The target is a YdhG-like domain-containing protein from Cohaesibacter, and the sequence used here may represent just one domain of it.

Target sequence: MTQSLDKMSKDVEAAFAAFPDPARMALLTVRRWIHEIAGARSDVGAIHEEVKWGQPSFATRPKTGCPIRLGMPKDGRSAALYVPCQSKLIAQLREHYDASPPANWQFEGKRAIHFDPTKPLPETELRHAITLGLTYYSAKRD

The binder is a nanobody, numbered sequentially along its chain, as the target is, rather than by an antibody convention.

Starting nanobody: QVQLQESGGGLVQAGGSLRLSCAASGSITSDTEMGWYRQAPGKQREFVAISWGGDSDYAGSVKGRFTISRDNAKNTVYLQMNSLEPEDTAVYYCNVELNFESYWGQGTQVTVSA

Computed backbone of the complex, before any changes:
């Protein structure tokens, strides 16, 4: 079954179009997962998309989570999911996956998860990270 | 609550240099994301530069000419603009991301004459 995705603004559409394939297609897939997760959960606010720091950015309204940004690291080949370095999300994910690191998954500092868009995406683990991001403030209410 | 005050804008000849400052009030830390956007008349506001948790990044059109830096003791971010071109003419806005909210300054005009 195909879910209808929210219409992109022209600046967000342009930001995705600027990514080369296969990164563009992988990042659009991650965008779809962000909307699916938000639409399926009552503890996640509506997704507001914009371009922030030159990257597609996803915030929640009301603020149930931290912003998620999508882009490419400076290596020009990887795709990445970014979160604010002020969050504890990357540290929490590092601890969670310490004993069993996901395939196709590299942490960068306090703010990024990198993945190779030419390989199968780590869907379960990326959905987990997205869920933690979108519920960053609301998780204790469940 | 963050209040932002930009300064350092003005009129400059093409090829010249200018340094913008943005002083922030409130509970700013070294991990606070701070940066610059600009808006030319009739155009959308566009990203210029960000200081990003000890890292930095730039729009392609300004790489190599503009440098962002910070003075954490003064809660101030700077934008050094070298080799200015008429196309750099815009209102420059400081941006701070704190507690996952965006804060914006009132803007400072930069005008680059041919």
């Amino acid at each position: 079954m195909t879910q209808s995705l929210d219409k992109m603004s022209k600046d967000v559409e342009a930001a995705f179009a600027a990514f080369p394939d296969p990164a563009r297609m992988a990042l659009l897939t991650v965008r779809r997962w962000i909307h699916e997760i938000a639409g399926a959960r009552s503890d996640v606010g509506a997704i507001h998309e914009e371009v922030k720091w030159g990257q597609p950015s996803f915030a929640t309204r009301p603020k149930t989570g931290c912003p998620i940004r999508l882009g490419m690291p400076k290596d020009g080949r990887s795709a990445a999911l970014y979160v604010p370095c002020q969050s504890k999300l990357i540290a929490q994910l590092r601890e969670h996956y310490d004993a069993s690191p996901p395939a196709n998954w590299q942490f960068e500092g306090k703010r990024a998860i990198h993945f190779d868009p030419t390989k199968p995406l780590p869907e379960t683990e990326l959905r987990h990270a997205i869920t933690l991001g979108l519920t960053y403030y609301s998780a204790k209410r469940d | 609550q963050v209040q932002l005050q930009e300064s350092g804008g003005g009129l400059v000849q093409a090829g010249g240099s200018l340094r913008l400052s943005c002083a922030a009030s409130g509970s700013i830390t070294s991990d606070t994301e701070m940066g610059w956007y600009r808006q030319a008349p009739g155009k959308q506001r566009e990203f210029v530069a960000i200081s990003w948790g000890g890292d930095s990044d730039y729009a392609g059109s300004v790489k190599g000419r503009f440098t962002i830096s910070r003075d954490n003791a003064k809660n101030t971010v700077y934008l050094q603009m070298n080799s200015l071109e008429p196309e750099d003419t815009a209102v420059y806005y400081c941006n701070v991301e704190l507690n996952f909210e965006s804060y914006w300054g009132q803007g400072t005009q930069v005008t680059v004459s041919a």

The site on the target is made mostly of loops, which supply Trp53, Lys63, Cys66, Pro67, Lys74, Lys110 and the stretch from Pro84 to Ser87. Strands contribute Lys52, Glu108 and Arg111, and a helix adds Tyr136 and Tyr137. All structures and binding outcomes here are computer predictions, and none has been measured. Each step makes one or two replacements in the template, the best nanobody so far, and is judged against it.

What happens with p.Asn95Gln, which lengthens an amide side chain in CDR3? Predicted binding is improved, and the variant becomes the template. Asn95 hydrogen bonds to the target's Lys52 and rests against its Trp53, whereas Gln95 only grazes Trp53. The new residue seems to do less at the interface, so these contacts leave the gain unexplained.

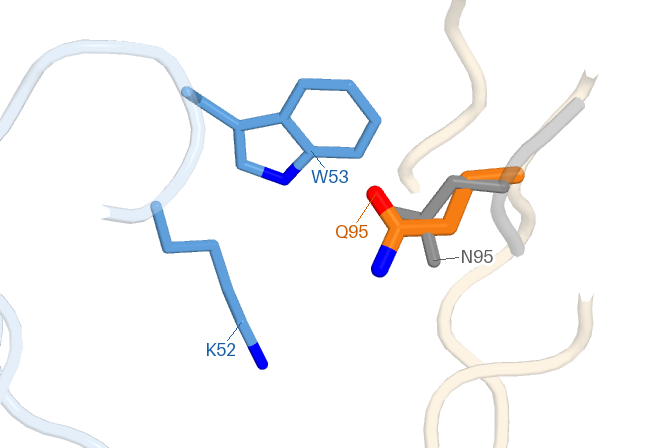
The p.Asn95Gln replacement beside target Lys52 and Trp53, with the old side chain in gray, the new one in orange and target residues in blue. Only one of the repeated predictions is pictured each time, with dashes for its possible hydrogen bonds; some don't hold up in repeat predictions, and the text doesn't count them.

How does p.Leu98Gly, a little further along CDR3, fare? The predicted effect is strongly negative, and leucine stays. Leu98 only brushes the target's Gln86, yet with glycine the model cannot place the nanobody reliably. So slight a contact hardly accounts for that. Glycine gives a backbone extra freedom, and the loop may need leucine to hold its shape.

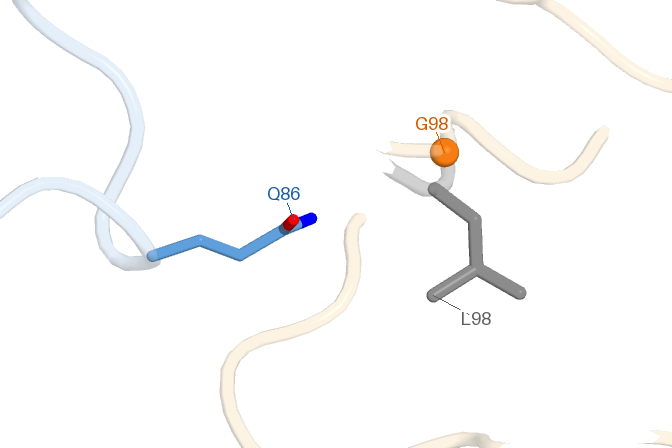
The p.Leu98Gly variant overlaid on the template's pose, near target Gln86.

What do we get from p.Asp31Asn + p.Gly53Leu, in CDR1 and CDR2 respectively? Predicted binding is greatly reduced, and the pair is dropped. In the template, Asp31 lies against the target's Cys85 and forms a salt bridge with its Lys110, while the binder's Gly53 just reaches Cys85. The variant has no dependable pose. Asparagine removes the charge and leucine adds bulk, and this step cannot tell us which matters.

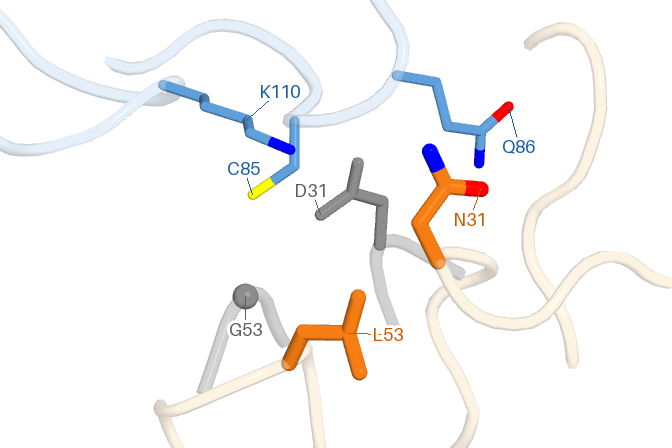
The p.Asp31Asn + p.Gly53Leu variant laid onto the template's pose, with target Cys85, Gln86 and Lys110.

And p.Asn99Arg, back in CDR3? Its predicted effect is sharply negative, so the template stands. Asn99 uses its backbone to hydrogen bond with the target's Lys63 and Gln86, and with arginine no convincing complex emerges. Arginine has the same backbone groups, which points to the side chain: a long, positive one may fit poorly beside a lysine.

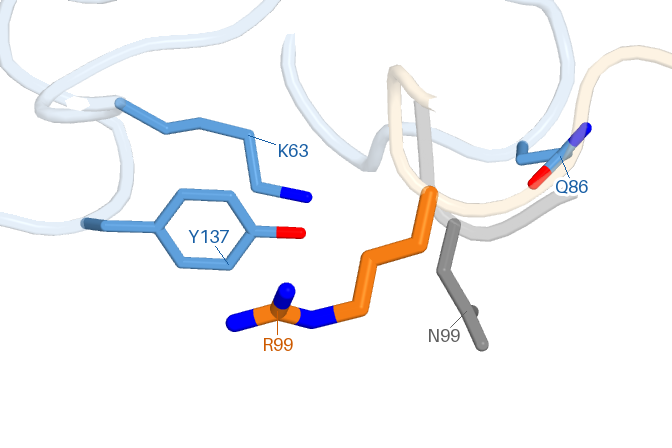
The p.Asn99Arg variant superimposed on the template's pose, near target Lys63, Gln86 and Tyr137.

What follows from p.Tyr58Asp + p.Glu97Asp, one in CDR2 and one in CDR3? The predicted effect is positive, and both enter the template. Position 58 makes no consistent contact before or after. Asp97 keeps the salt bridge to the target's Lys52 and the packing on Trp53, but gives up Glu97's packing on Lys52 and its backbone hydrogen bond to Gln86. A shorter acid may fit better, or extra negative charge may suit this lysine-rich site. Neither replacement can take the credit alone.

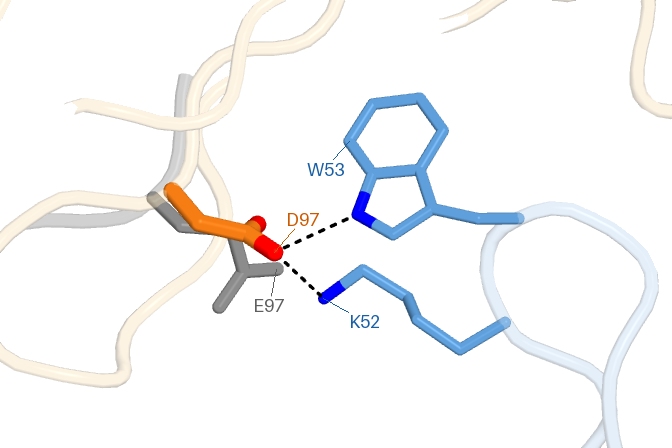
The p.Glu97Asp replacement with target Lys52 and Trp53.

Where does p.Asp55Phe, an aromatic ring in CDR2, take us? Predicted binding is much reduced, and it is not kept. In the template, Asp55 sits near the target's Glu108, one negative charge beside another. Phenylalanine removes that pairing, yet the model no longer settles on a pose. A large hydrophobic ring may be ill suited to these charged surroundings.

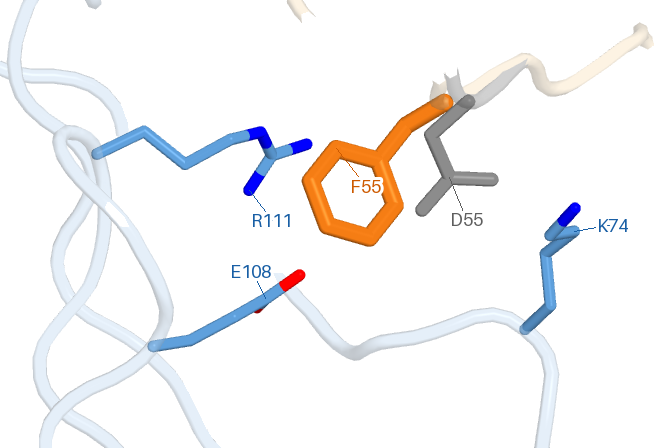
The p.Asp55Phe variant overlaid on the template's pose, with target Lys74, Glu108 and Arg111.

What about p.Gly53Asp in the same loop? Predicted binding is improved, giving a new template. Neither residue holds a steady contact with the target here, but the binder's Asp31 now packs against the target's Gln86. The benefit may be indirect, through loop shape or overall charge. We also learn that position 53 need not be glycine, although the earlier leucine remains untested alone.

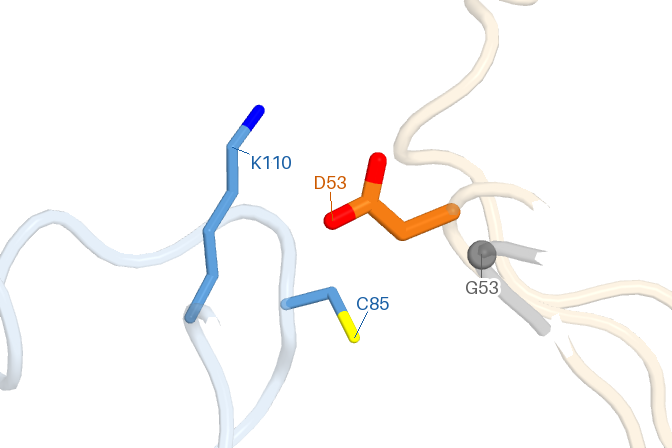
The p.Gly53Asp replacement near target Cys85 and Lys110.

How does CDR3 respond to p.Phe100His, one ring for another? With a large negative effect on predicted binding, so phenylalanine remains. Phe100 nestles among the target's Cys66, Pro67, Pro84, Ser87, Tyr136 and Tyr137. Histidine keeps most of these neighbours, loses Ser87 and adds a hydrogen bond to Tyr137. That bond apparently cannot compensate for putting a smaller, more polar ring into a largely hydrophobic pocket.

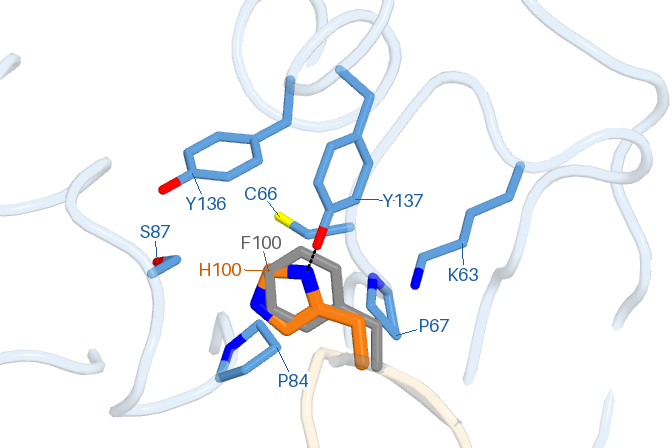
The p.Phe100His replacement among target Lys63, Cys66, Pro67, Pro84, Ser87, Tyr136 and Tyr137.

And p.Phe100Asn at the same position? Predicted binding is again heavily reduced, and the template does not change. Where phenylalanine anchors the loop against prolines and tyrosines, asparagine leaves the placement of the whole nanobody uncertain. A small polar amide presumably offers this pocket too little nonpolar surface.

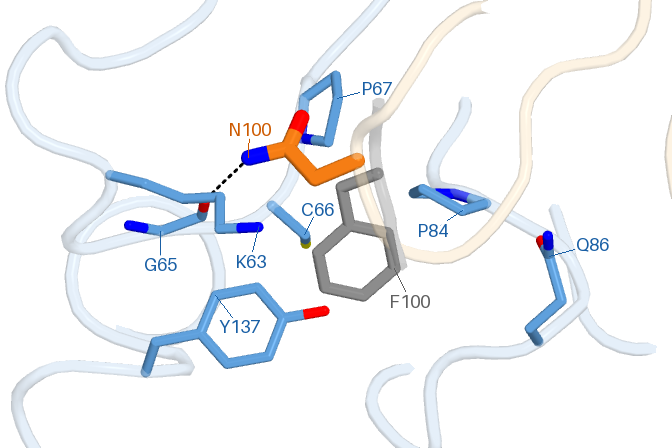
The p.Phe100Asn replacement with target Lys63, Gly65, Cys66, Pro67, Pro84, Gln86 and Tyr137.

What does p.Asp55Gly do in CDR2? Its predicted effect is positive, and it is carried forward. The acid near the target's Glu108 is gone, and glycine makes no lasting contact. Relief of repulsion is a plausible reason, but phenylalanine removes the charge too and fares badly. Together they suggest losing the charge without adding bulk, though glycine's flexibility could also help the loop turn.

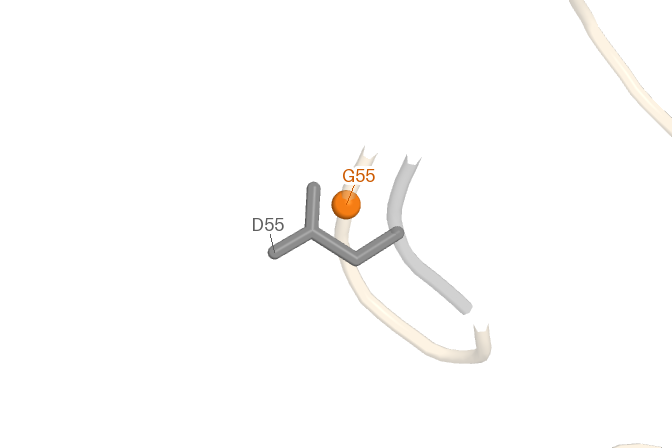
The p.Asp55Gly replacement, with no target residue near enough to be drawn.

What comes of p.Asn99Pro + p.Glu101Asp, both in CDR3? Predicted binding is greatly reduced, and neither is retained. The template has Asn99's backbone hydrogen bonds to the target's Lys63 and Gln86, plus a salt bridge from Glu101 to Lys63. The variant yields no trustworthy pose. Proline constrains the backbone and lacks an amide hydrogen, while aspartate shortens the acid's reach. Either could be responsible.

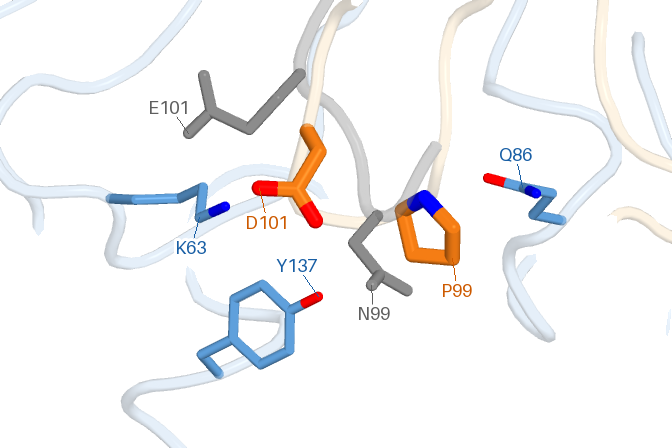
The p.Asn99Pro + p.Glu101Asp variant laid onto the template's pose, with target Lys63, Gln86 and Tyr137.

How does p.Asp31Ser in CDR1 compare with the template? The predicted effect is markedly negative, and aspartate stays. Asp31 packs against the target's Cys85, Gln86 and Lys110 and forms a salt bridge with that lysine. Serine, shorter and neutral, only skims all three. This single replacement suggests that the acid matters, in keeping with the earlier pair containing Asn31.

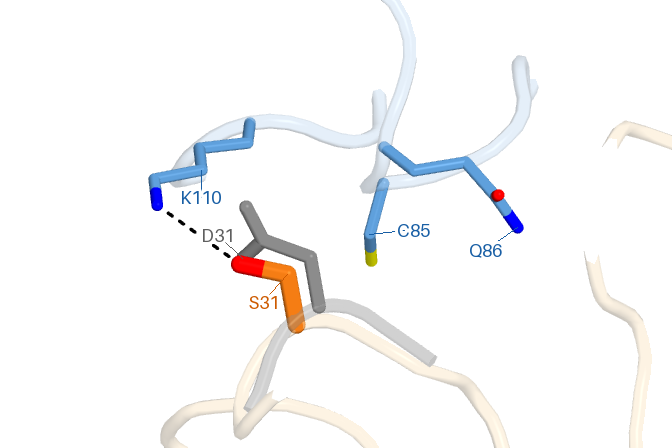
The p.Asp31Ser replacement beside target Cys85, Gln86 and Lys110.

What is the result of p.Asp97Glu + p.Glu101Val in CDR3? Predicted binding is substantially reduced, and the template holds. Glu97 keeps the Lys52 salt bridge and Trp53 contact, and recovers its packing on Lys52 and its backbone bond to Gln86. Val101 loses the salt bridge to Lys63 and finds no steady partner.

Elsewhere, the binder's Glu33 trades a hydrogen bond to the backbone of the target's Cys85 for a salt bridge with Arg69. The binder's Gln95 gains packing on Trp53, while its Asp31 loses packing on Gln86 and Lys110. Since earlier templates accommodate Glu97, the missing acid at 101 is the likelier cause, but the two are not separated.

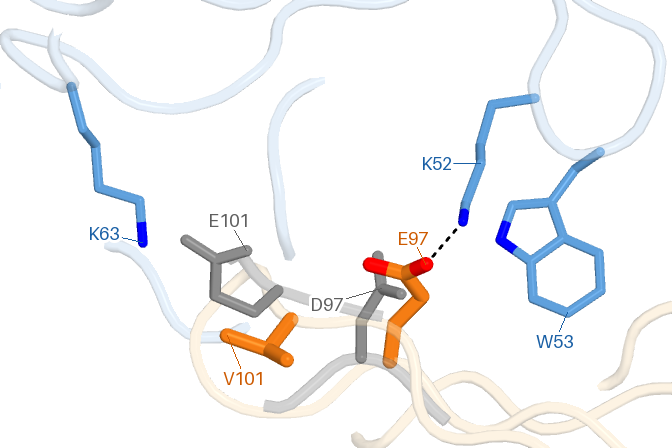
The p.Asp97Glu + p.Glu101Val replacements with target Lys52, Trp53 and Lys63.

What of p.Phe100Ile, an aliphatic side chain in CDR3? The predicted effect is strongly negative, and Phe100 is kept. Isoleucine still meets the target's Cys66, Pro67 and Tyr137 and picks up Lys63, but loses Pro84, Ser87 and Tyr136.

The wider interface shifts too. The binder's Glu33 leaves Trp53 and Cys85 for salt bridges with Arg69 and Arg111, its Trp52 gains a hydrogen bond to Glu108, and its Asp31 stops packing on Gln86. Taken with histidine and asparagine, this suggests the pocket wants both hydrophobicity and the breadth of a flat ring.

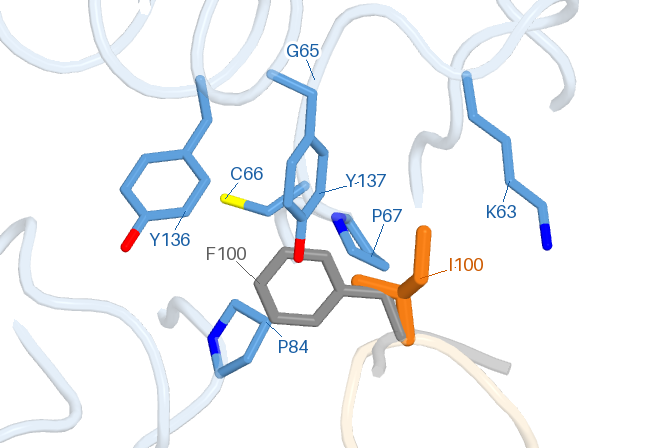
The p.Phe100Ile replacement among target Lys63, Gly65, Cys66, Pro67, Pro84, Tyr136 and Tyr137.

And what happens with p.Ile50Glu in CDR2? Predicted binding is far reduced, and isoleucine remains. Ile50 lies against the target's Trp53, as do the framework residues Tyr37 and Phe47. With glutamate the model finds no reliable binding arrangement, probably because a charge is costly to bury against a tryptophan ring.

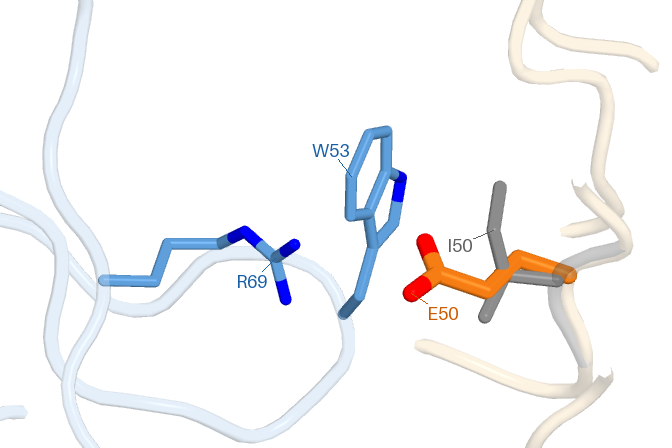
The p.Ile50Glu variant overlaid on the template's pose, with target Trp53 and Arg69.

The best design overall is therefore the template carrying p.Gly53Asp + p.Asp55Gly + p.Tyr58Asp + p.Asn95Gln + p.Glu97Asp. Its predicted binding is greatly improved over the start, and its interface is modelled with confidence. In this complex, Gln95 hydrogen bonds to the target's Trp53.

Final nanobody: QVQLQESGGGLVQAGGSLRLSCAASGSITSDTEMGWYRQAPGKQREFVAISWDGGSDDAGSVKGRFTISRDNAKNTVYLQMNSLEPEDTAVYYCQVDLNFESYWGQGTQVTVSA

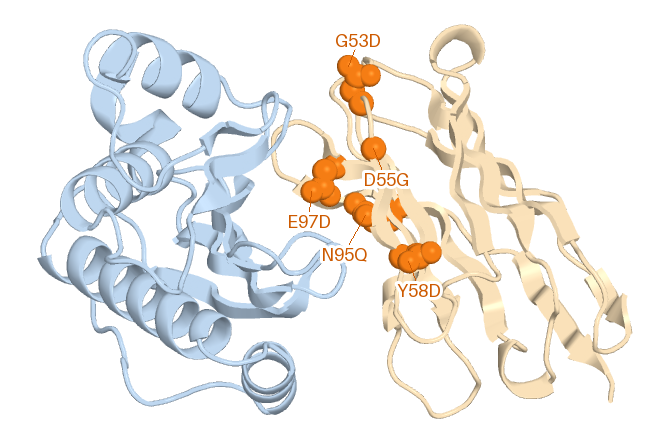
The whole final complex, with the target in pale blue, the binder in pale orange and the side chains that differ from the start as orange spheres.

So what does this target want from a binder? The predictions favor two hydrophobic anchors: Phe100 in the pocket lined by the target's prolines and tyrosines, and Ile50, alongside the untested Tyr37 and Phe47, against its Trp53. Around these they favor acids facing the target's lysines, with Asp31 at Lys110, Asp97 at Lys52 and Glu101 at Lys63, although the last two are only ever changed in pairs.

They also favor keeping Leu98 and Asn99, with glutamine at 95, glycine at 55, and aspartate at 53 and perhaps 58, the last three without steady target contact. They argue against a smaller or more polar residue at 100, an acid at 50, loss of the acid at 31, a bulky ring at 55, glycine at 98 and arginine at 99.